**Sequential edits to a nanobody directed at a 2Fe-2S cluster binding domain protein**

The target was a 2Fe-2S iron-sulfur cluster binding domain-containing protein from Sphingomonadales, and the sequence used may be one domain of it. Proteins of this class typically hold their cluster through cysteines. The site lay on an acidic helix and the loops beside it. Structures and binding outcomes alike were computed from models, not measured, so every effect below is a prediction.

Target sequence: MTLVTVRRRDGTTQSLDWTGAGSLMEALRDAGHDVAGTCGGSCSCGTCHVYVDADAVAGLVAASEDERDMLDALADVVAVTPCSRLACQLRCDGRAALAIEIAPQP

Starting nanobody (VHH): QVQLVESGGGSAQPGGSLRLSCAVSGSNGSIQNMGWFRQAPGKQRELVARIAVIDDRKNYADSVKGRFTISRDNGWNTVYLQSNSLKPEDSAVYYCNVLIWDYDLGAFALYWGQGTQVTVSS

Predicted structure:
Amino acid sequence: MTLVTVRRRDGTTQSLDWTGAGSLMEALRDAGHDVAGTCGGSCSCGTCHVYVDADAVAGLVAASEDERDMLDALADVVAVTPCSRLACQLRCDGRAALAIEIAPQP
Amino acid sequence: QVQLVESGGGSAQPGGSLRLSCAVSGSNGSIQNMGWFRQAPGKQRELVARIAVIDDRKNYADSVKGRFTISRDNGWNTVYLQSNSLKPEDSAVYYCNVLIWDYDLGAFALYWGQGTQVTVSS
Repeated sequence: MTLVTVRRRDGTTQSLDWTGAGSLMEALRDAGHDVAGTCGGSCSCGTCHVYVDADAVAGLVAASEDERDMLDALADVVAVTPCSRLACQLRCDGRAALAIEIAPQP
Repeated sequence: QVQLVESGGGSAQPGGSLRLSCAVSGSNGSIQNMGWFRQAPGKQRELVARIAVIDDRKNYADSVKGRFTISRDNGWNTVYLQSNSLKPEDSAVYYCNVLIWDYDLGAFALYWGQGTQVTVSS
């Protein structure tokens, strides 16, 4: 339902169709993108960190307290911006398109 | 498995002091930072203080600057919060957390303690 434009860690860009069956993390992993899902979609690990396009970020579901706490802790080890989200916390919301960038691994 | 145990909570009068401790055990990984948070009834959990391992950099909430001090032992097994000049608005459950690069997971993981109650009488 949503066309996701993904900027990968190597700088290349690919698209995927996000049907909304799971979180953005599962969609990225199933499409072969380098997003580890070792925490099973919990906010307790930072393996699914992405940057969402600035124009879209305000329209997403608000980050939970747990997601904000994880992102704040990650700021000591990776760049965290107001556009940072954990992909495991995002569900397809019927928008036509979404642009994201996969955050660096440490 | 990683466990965090807070201690040192209790009751204080306004202007009093408490020293909170948080012991970290069972990690198979590299600790990246440790922090103290608090949550009062009906409010969101908020950062009180955090200390980064790489450079001992400390961060404090504006509401506690000059009154609270975060510190750690040399081995990074315990983080402390010296809480001075306590006010009734400091009453909350205080939680510690730790960000670990977990060798078994190959990922960062954030672990939380169970919390310790601090009550400052009005």

Residues were numbered sequentially along each chain. The target helix offered acidic residues (E65, D66, D69, D72, D76) interspersed with nonpolar ones (M70, A73, L74, V77); the loops contributed T38, S44, C45, G46, T47 and P106. In the starting model, binder R45 and R57 formed salt bridges with the acids, and N33 hydrogen-bonded to D76 and the backbone of A73. From CDR3, L99, F108 and L110 covered the nonpolar helix face, W101 lay against P106, and the backbones of F108 and L110 paired with G46 and S44. Each mutant below was built on the incumbent, the best design so far.

1. The first mutant carried A109→M, in CDR3. The effect of this edit on predicted binding, judged against the incumbent, was an improvement, and M109 was carried forward. A109 had only skimmed target S44 and C45, whereas M109 rested firmly on C45. Binder L105 also gained contact with T38, while L99 lost M70. The longer nonpolar side chain probably filled space that alanine left open.

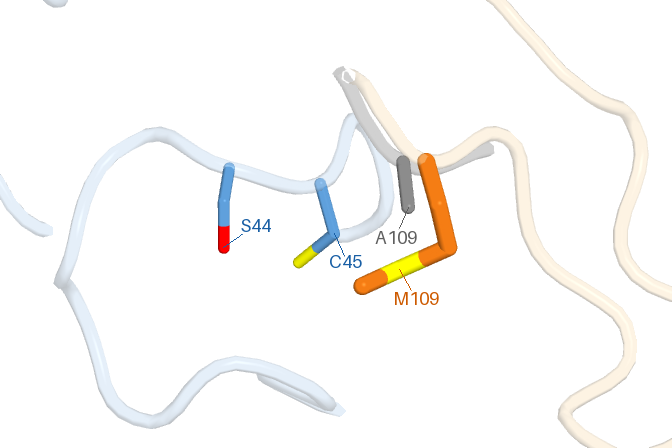
Close-up of A109→M with target residues S44 and C45; the old side chain is gray, the new one orange and the target blue. The close-ups each come from a single predicted structure, whose polar contacts are dashed; the discussion ignores those that don't recur across predictions.

2. The next mutant carried G106→L, also in CDR3. Relative to the incumbent, the edit strengthened the predicted association with the target, and L106 was kept. G106 had made no steady contact with the target, and L106 made only a glancing one with target Q105. So slight a contact does not explain the gain.

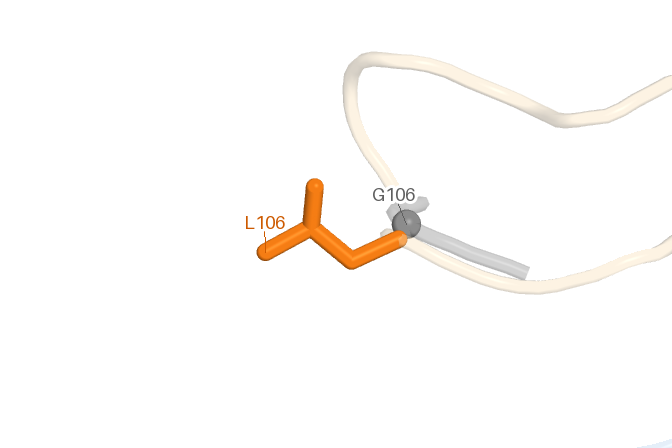
Close-up of G106→L; no target residue is close enough to be drawn.

3. This mutant combined F108→V/L110→R, both in CDR3. The pair seemed to diminish predicted affinity by a large margin, and the incumbent stood. V108 kept its backbone pairing with G46 and its contacts with L74 and P106, but lost V77. R110 kept the backbone pairing with S44 and hydrogen-bonded to the backbone of C43, yet gave up A73, and binder W112 lost D69. One plausible reason is that the pair put a smaller side chain and a charged one where the helix face is nonpolar; their shares cannot be separated.

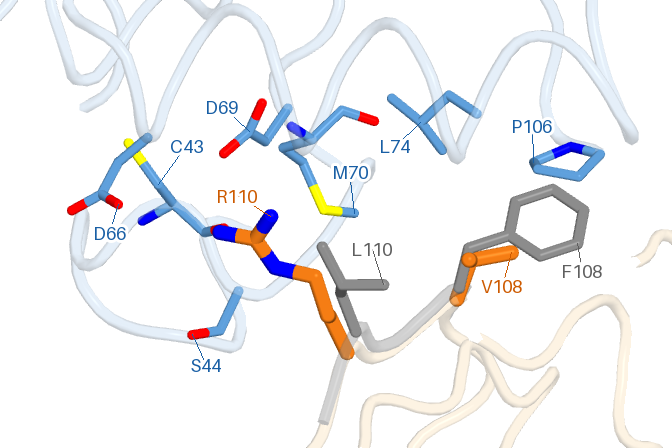
Close-up of F108→V/L110→R with target residues C43, S44, D66, D69, M70, L74 and P106.

4. Here R50→V, in CDR2, was joined to L110→F. The effect of R50→V/L110→F on predicted binding, judged against the incumbent, was a large reduction, and neither edit was kept. R50 had sat lightly among D69, D72, A73 and D76, and L110 had covered M70 and A73. The mutant was modelled in a different pose, with V50 against L3 and F110 against D53 and D55. The original site was evidently no longer favored, though which edit was responsible is unclear.

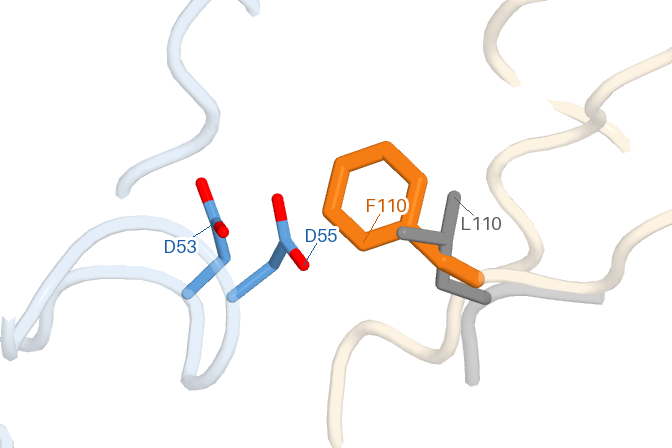
Close-up of L110→F, the old binder laid onto the new pose, with target residues D53 and D55.

5. The mutant L110→Y tested that CDR3 position alone. Relative to the incumbent, it greatly weakened the predicted association with the target, and L110 was retained. Y110 kept the backbone pairing with S44 and touched S44, D69, M70 and A73, more residues than leucine had reached. Nearby, binder F37 gained D69, R50 gained A73 and R45 gained a salt bridge with E65. The contacts therefore do not explain the loss.

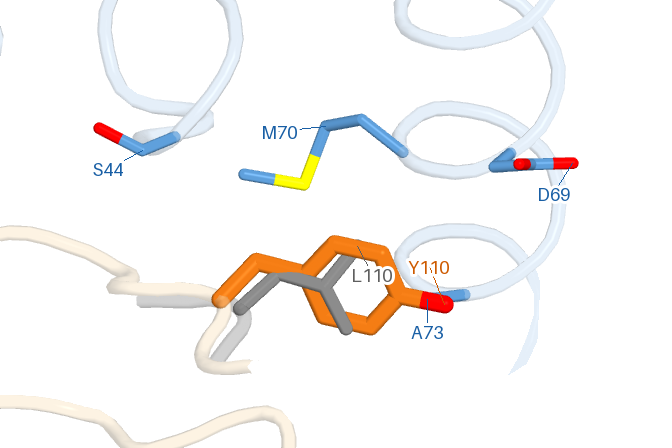
Close-up of L110→Y with target residues S44, D69, M70 and A73.

6. The next mutant carried L99→Y, in CDR3. This edit seemed to diminish predicted affinity strongly, and the incumbent was unchanged. L99 had lain against A73 on the helix. With Y99 the model gave no dependable placement, so no new contacts can be described. A larger side chain with a polar hydroxyl may have suited this small, nonpolar spot poorly.

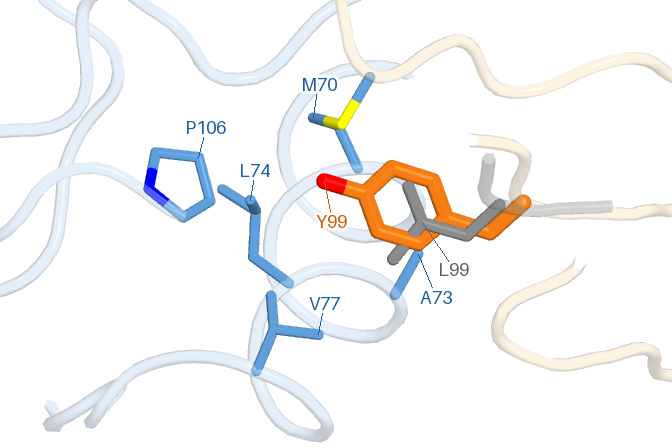
Close-up of L99→Y with target residues M70, A73, L74, V77 and P106.

7. This mutant carried R50→G, in CDR2. The effect of the edit on predicted binding, judged against the incumbent, was a large reduction, and R50 stayed. Arginine had made only light contact with D69, D72, A73 and D76, but G50 left the complex without a trustworthy pose. Removing a positive charge from among three aspartates is a likely cause.

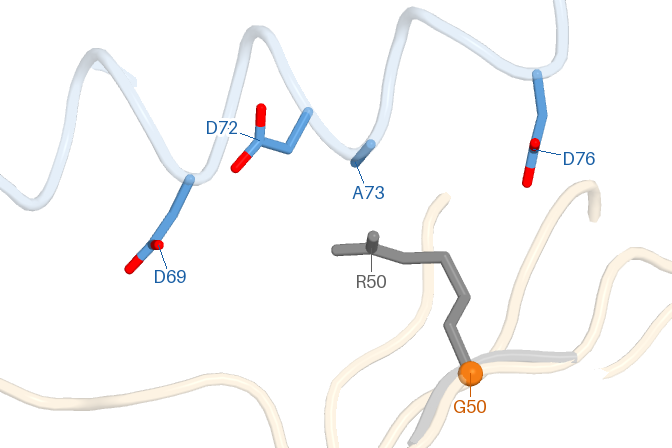
Close-up of R50→G, laid onto the earlier design's pose, with target residues D69, D72, A73 and D76.

8. The mutant N33→D/A107→L changed CDR1 and CDR3 together. Relative to the incumbent, the pair greatly weakened the predicted association with the target, and both edits were dropped. N33 had hydrogen-bonded to D76 and to the backbone of A73; A107 had only grazed T38 and T47. The mutant's position on the target could not be modelled reliably. D33 would have placed a negative charge near D76, a possible source of repulsion, but the effect of L107 was not isolated.

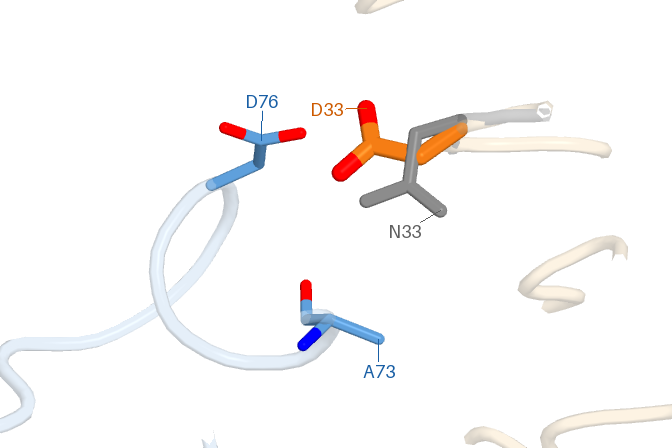
Close-up of N33→D, laid onto the earlier design's pose, with target residues A73 and D76.

9. Here R50→G was paired with L110→A. Together they seemed to diminish predicted affinity by a large margin, and the incumbent stood. R50 had offered positive charge near D69, D72 and D76, while L110 had covered M70 and A73 and paired with S44 through its backbone. No reliable interface emerged for the mutant. It lost both charge and nonpolar bulk, and since R50→G alone had also fared far worse, the part played by A110 remains unknown.

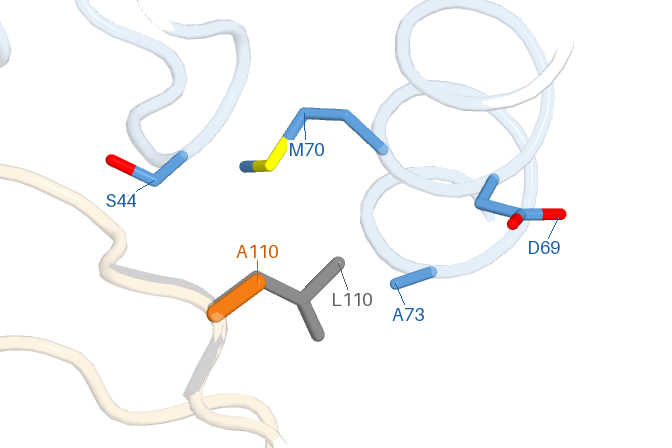
Close-up of L110→A, laid onto the earlier design's pose, with target residues S44, D69, M70 and A73.

10. The next mutant carried R50→N. The effect of this edit on predicted binding, judged against the incumbent, was a large reduction, and arginine was retained. N50 is polar but uncharged and shorter, and the model found no convincing pose for it beside D69, D72, A73 and D76. Polarity alone apparently did not replace the positive charge.

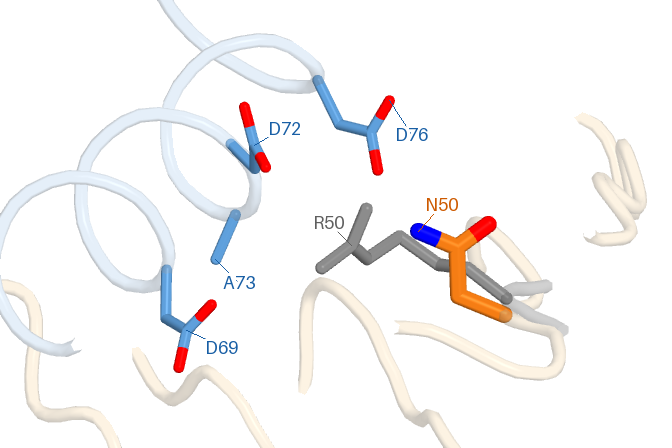
Close-up of R50→N with target residues D69, D72, A73 and D76.

11. The mutant N33→K revisited CDR1. Relative to the incumbent, it greatly weakened the predicted association with the target, and N33 was kept. K33 preserved the hydrogen bond to the backbone of A73 and exchanged the one to D76 for a salt bridge. The only contact lost elsewhere was that of binder Q32 with V77. A positive charge should suit D76, so the contacts do not account for so large a drop.

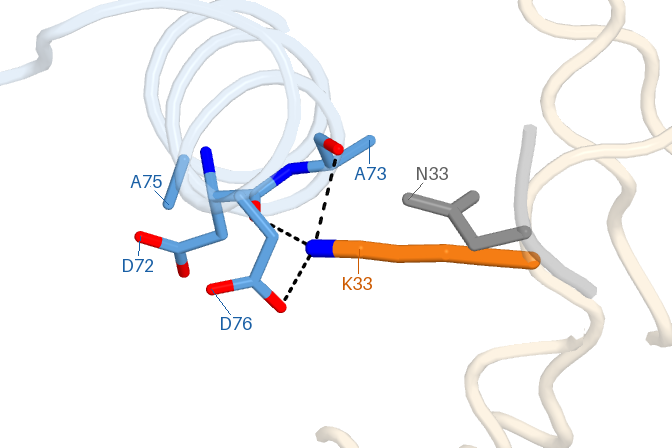
Close-up of N33→K with target residues D72, A73, A75 and D76.

12. This mutant joined A52→R, in CDR2, to M109→Y, in CDR3. The pair seemed to diminish predicted affinity strongly, and neither edit was carried forward. R52 lay against D76, which A52 had scarcely reached. Y109 held on to C45 and added a hydrogen bond to T38, while binder L99, A107 and L110 gained M70, T47 and D69. The mutant thus made more contacts yet fared far worse, which the contacts leave unexplained.

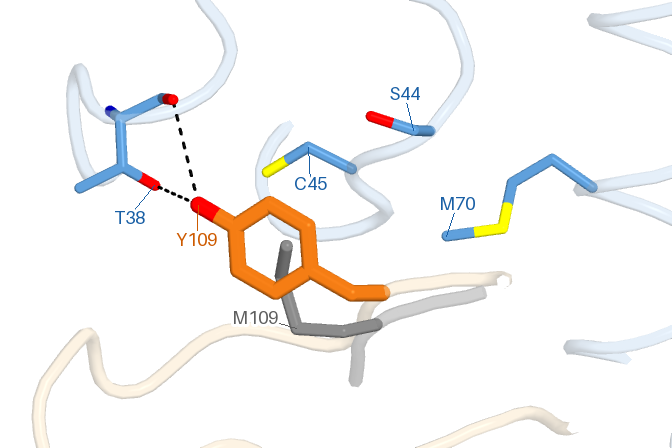
Close-up of M109→Y with target residues T38, S44, C45 and M70.

13. Here S30→T, in CDR1, accompanied W101→L, in CDR3. The effect of S30→T/W101→L on predicted binding, judged against the incumbent, was an improvement, and both edits were carried forward. Neither S30 nor T30 made steady contact with the target. L101 kept the contact with P106 that W101 had made, showing that a smaller nonpolar side chain could maintain it. Binder L110 gained S44, and N33 lost its packing against D76. These changes do not settle which edit helped.

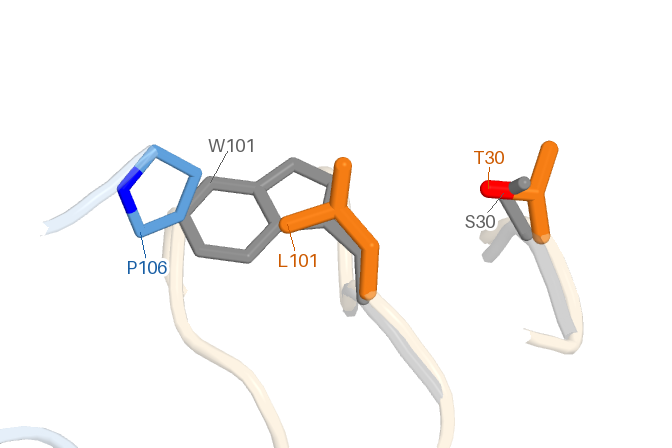
Close-up of W101→L/S30→T with target residue P106.

14. The mutant L106→I exchanged one nonpolar side chain for another of equal size. Relative to the incumbent, it did not appreciably alter the predicted association with the target, and L106 was kept. Both residues made the same marginal contact with P106, which fits the flat result.

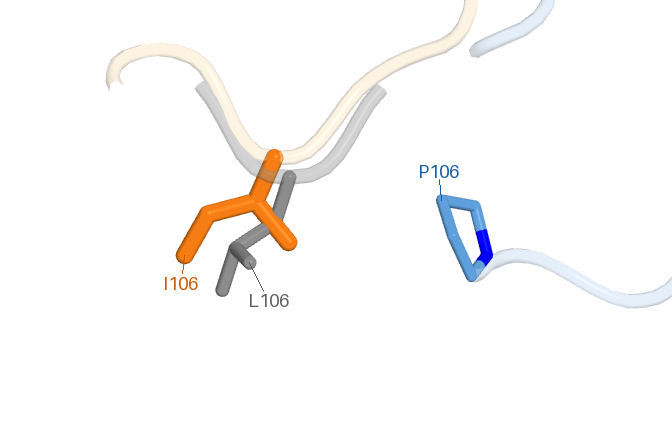
Close-up of L106→I with target residue P106.

15. The next mutant carried F108→M. This edit seemed to diminish predicted affinity, and F108 was retained. M108 kept the backbone pairing with G46 and still touched L74, V77 and P106. Around it, however, L99 lost V77, L101 lost P106 and M109 lost T38, against gains from N33 to D76, A107 to T38 and L110 to A73. The flexible methionine lacks an aromatic ring, which may have supported its neighbors less well.

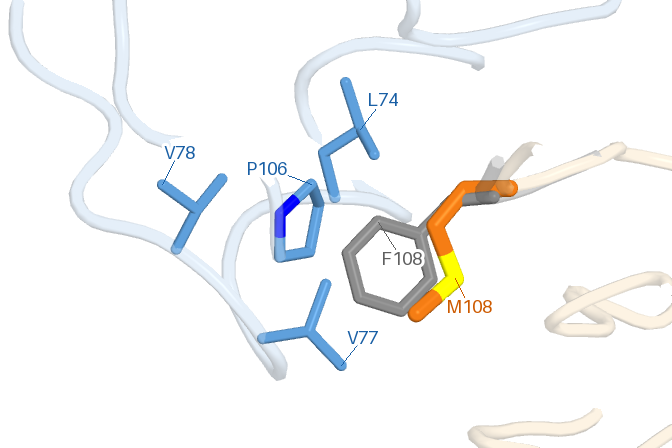
Close-up of F108→M with target residues L74, V77, V78 and P106.

16. This mutant carried R50→L. The effect of the edit on predicted binding, judged against the incumbent, was a large reduction, and the incumbent stood. R50 now lay against D72, but L50 yielded no pose that could be trusted. Leucine has bulk without charge, again suggesting that the positive charge matters beside these aspartates.

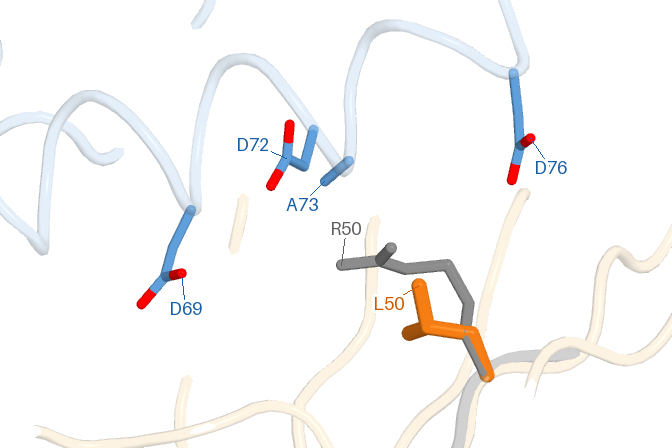
Close-up of R50→L, laid onto the earlier design's pose, with target residues D69, D72, A73 and D76.

17. The mutant L105→Y/A107→L changed two CDR3 residues. Relative to the incumbent, the pair greatly weakened the predicted association with the target, and neither edit was kept. Y105 still rested on T38, and L107 gained a firmer contact with T47. Meanwhile M109 lost T38 and L110 lost S44. The added bulk may have disturbed these neighbors, but the two edits cannot be told apart.

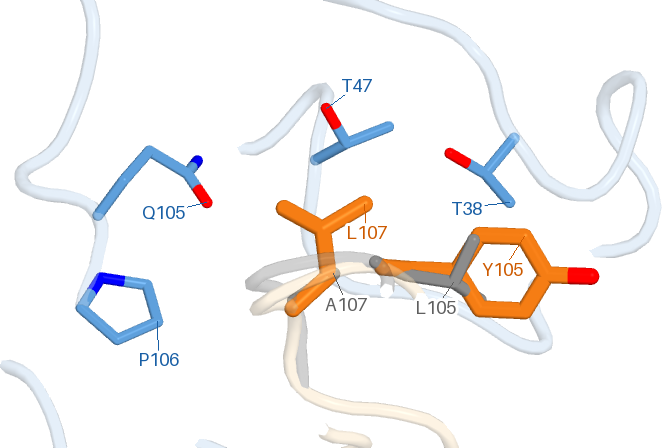
Close-up of A107→L/L105→Y with target residues T38, T47, Q105 and P106.

18. The last mutant carried M109→A. This edit seemed to diminish predicted affinity, and M109 was retained. Methionine had covered T38 and C45, whereas A109 only brushed S44 and C45; L110 exchanged S44 for A73. The smaller side chain probably gave up useful nonpolar contact, in keeping with the gain when methionine first replaced alanine.

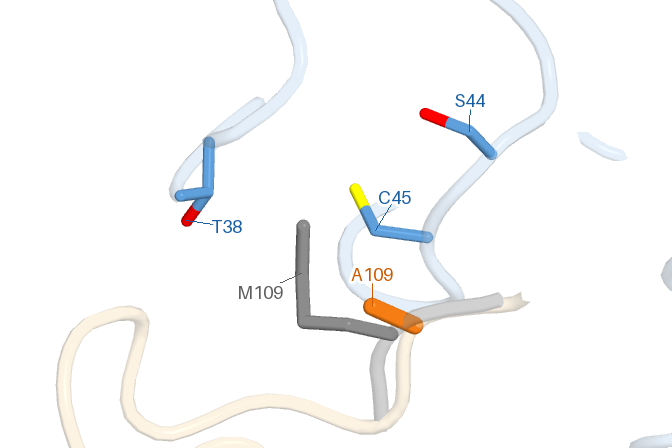
Close-up of M109→A with target residues T38, S44 and C45.

The best design overall was therefore the mutant from the thirteenth paragraph, carrying S30→T, W101→L, G106→L and A109→M. It was predicted to bind far better than the starting nanobody, with a confidently modelled interface.

Final sequence: QVQLVESGGGSAQPGGSLRLSCAVSGSNGTIQNMGWFRQAPGKQRELVARIAVIDDRKNYADSVKGRFTISRDNGWNTVYLQSNSLKPEDSAVYYCNVLILDYDLLAFMLYWGQGTQVTVSS

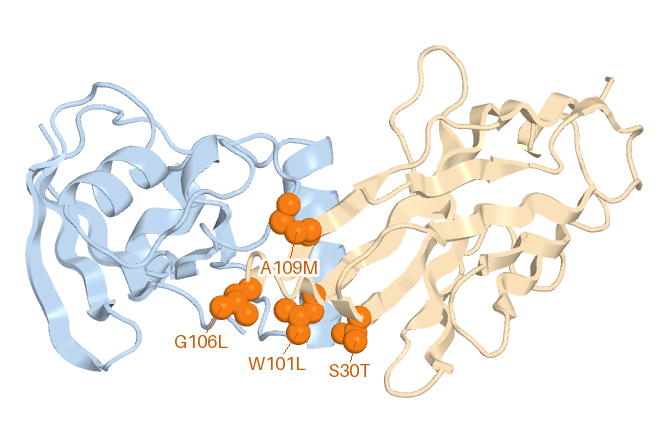
The whole final complex, target pale blue and binder pale orange, with the side chains that differ from the start as orange spheres.

For this target, the predictions favored a binder that meets the acidic helix with positive charge and its nonpolar face with well-sized nonpolar side chains. R50 should stay arginine: glycine, asparagine and leucine each fared far worse alone. R45 and R57, never varied, formed salt bridges with D66, D69 and D76. N33 was best left as asparagine, since lysine fared far worse alone, as did aspartate in a pair.

In CDR3, leucine was favored at 99 and 110. Tyrosine failed at each when tested alone, and arginine, phenylalanine and alanine at 110 failed only in company with other edits. Phenylalanine was favored at 108, methionine at 109 over alanine, and leucine or isoleucine at 106. Leucine at 101 sufficed to cover P106, though its benefit was not separated from that of T30. Enlarging A107 is best approached with caution, as leucine there appeared only in losing pairs. Finally, extra contacts were no guarantee: several mutants gained them and were still predicted to bind far worse.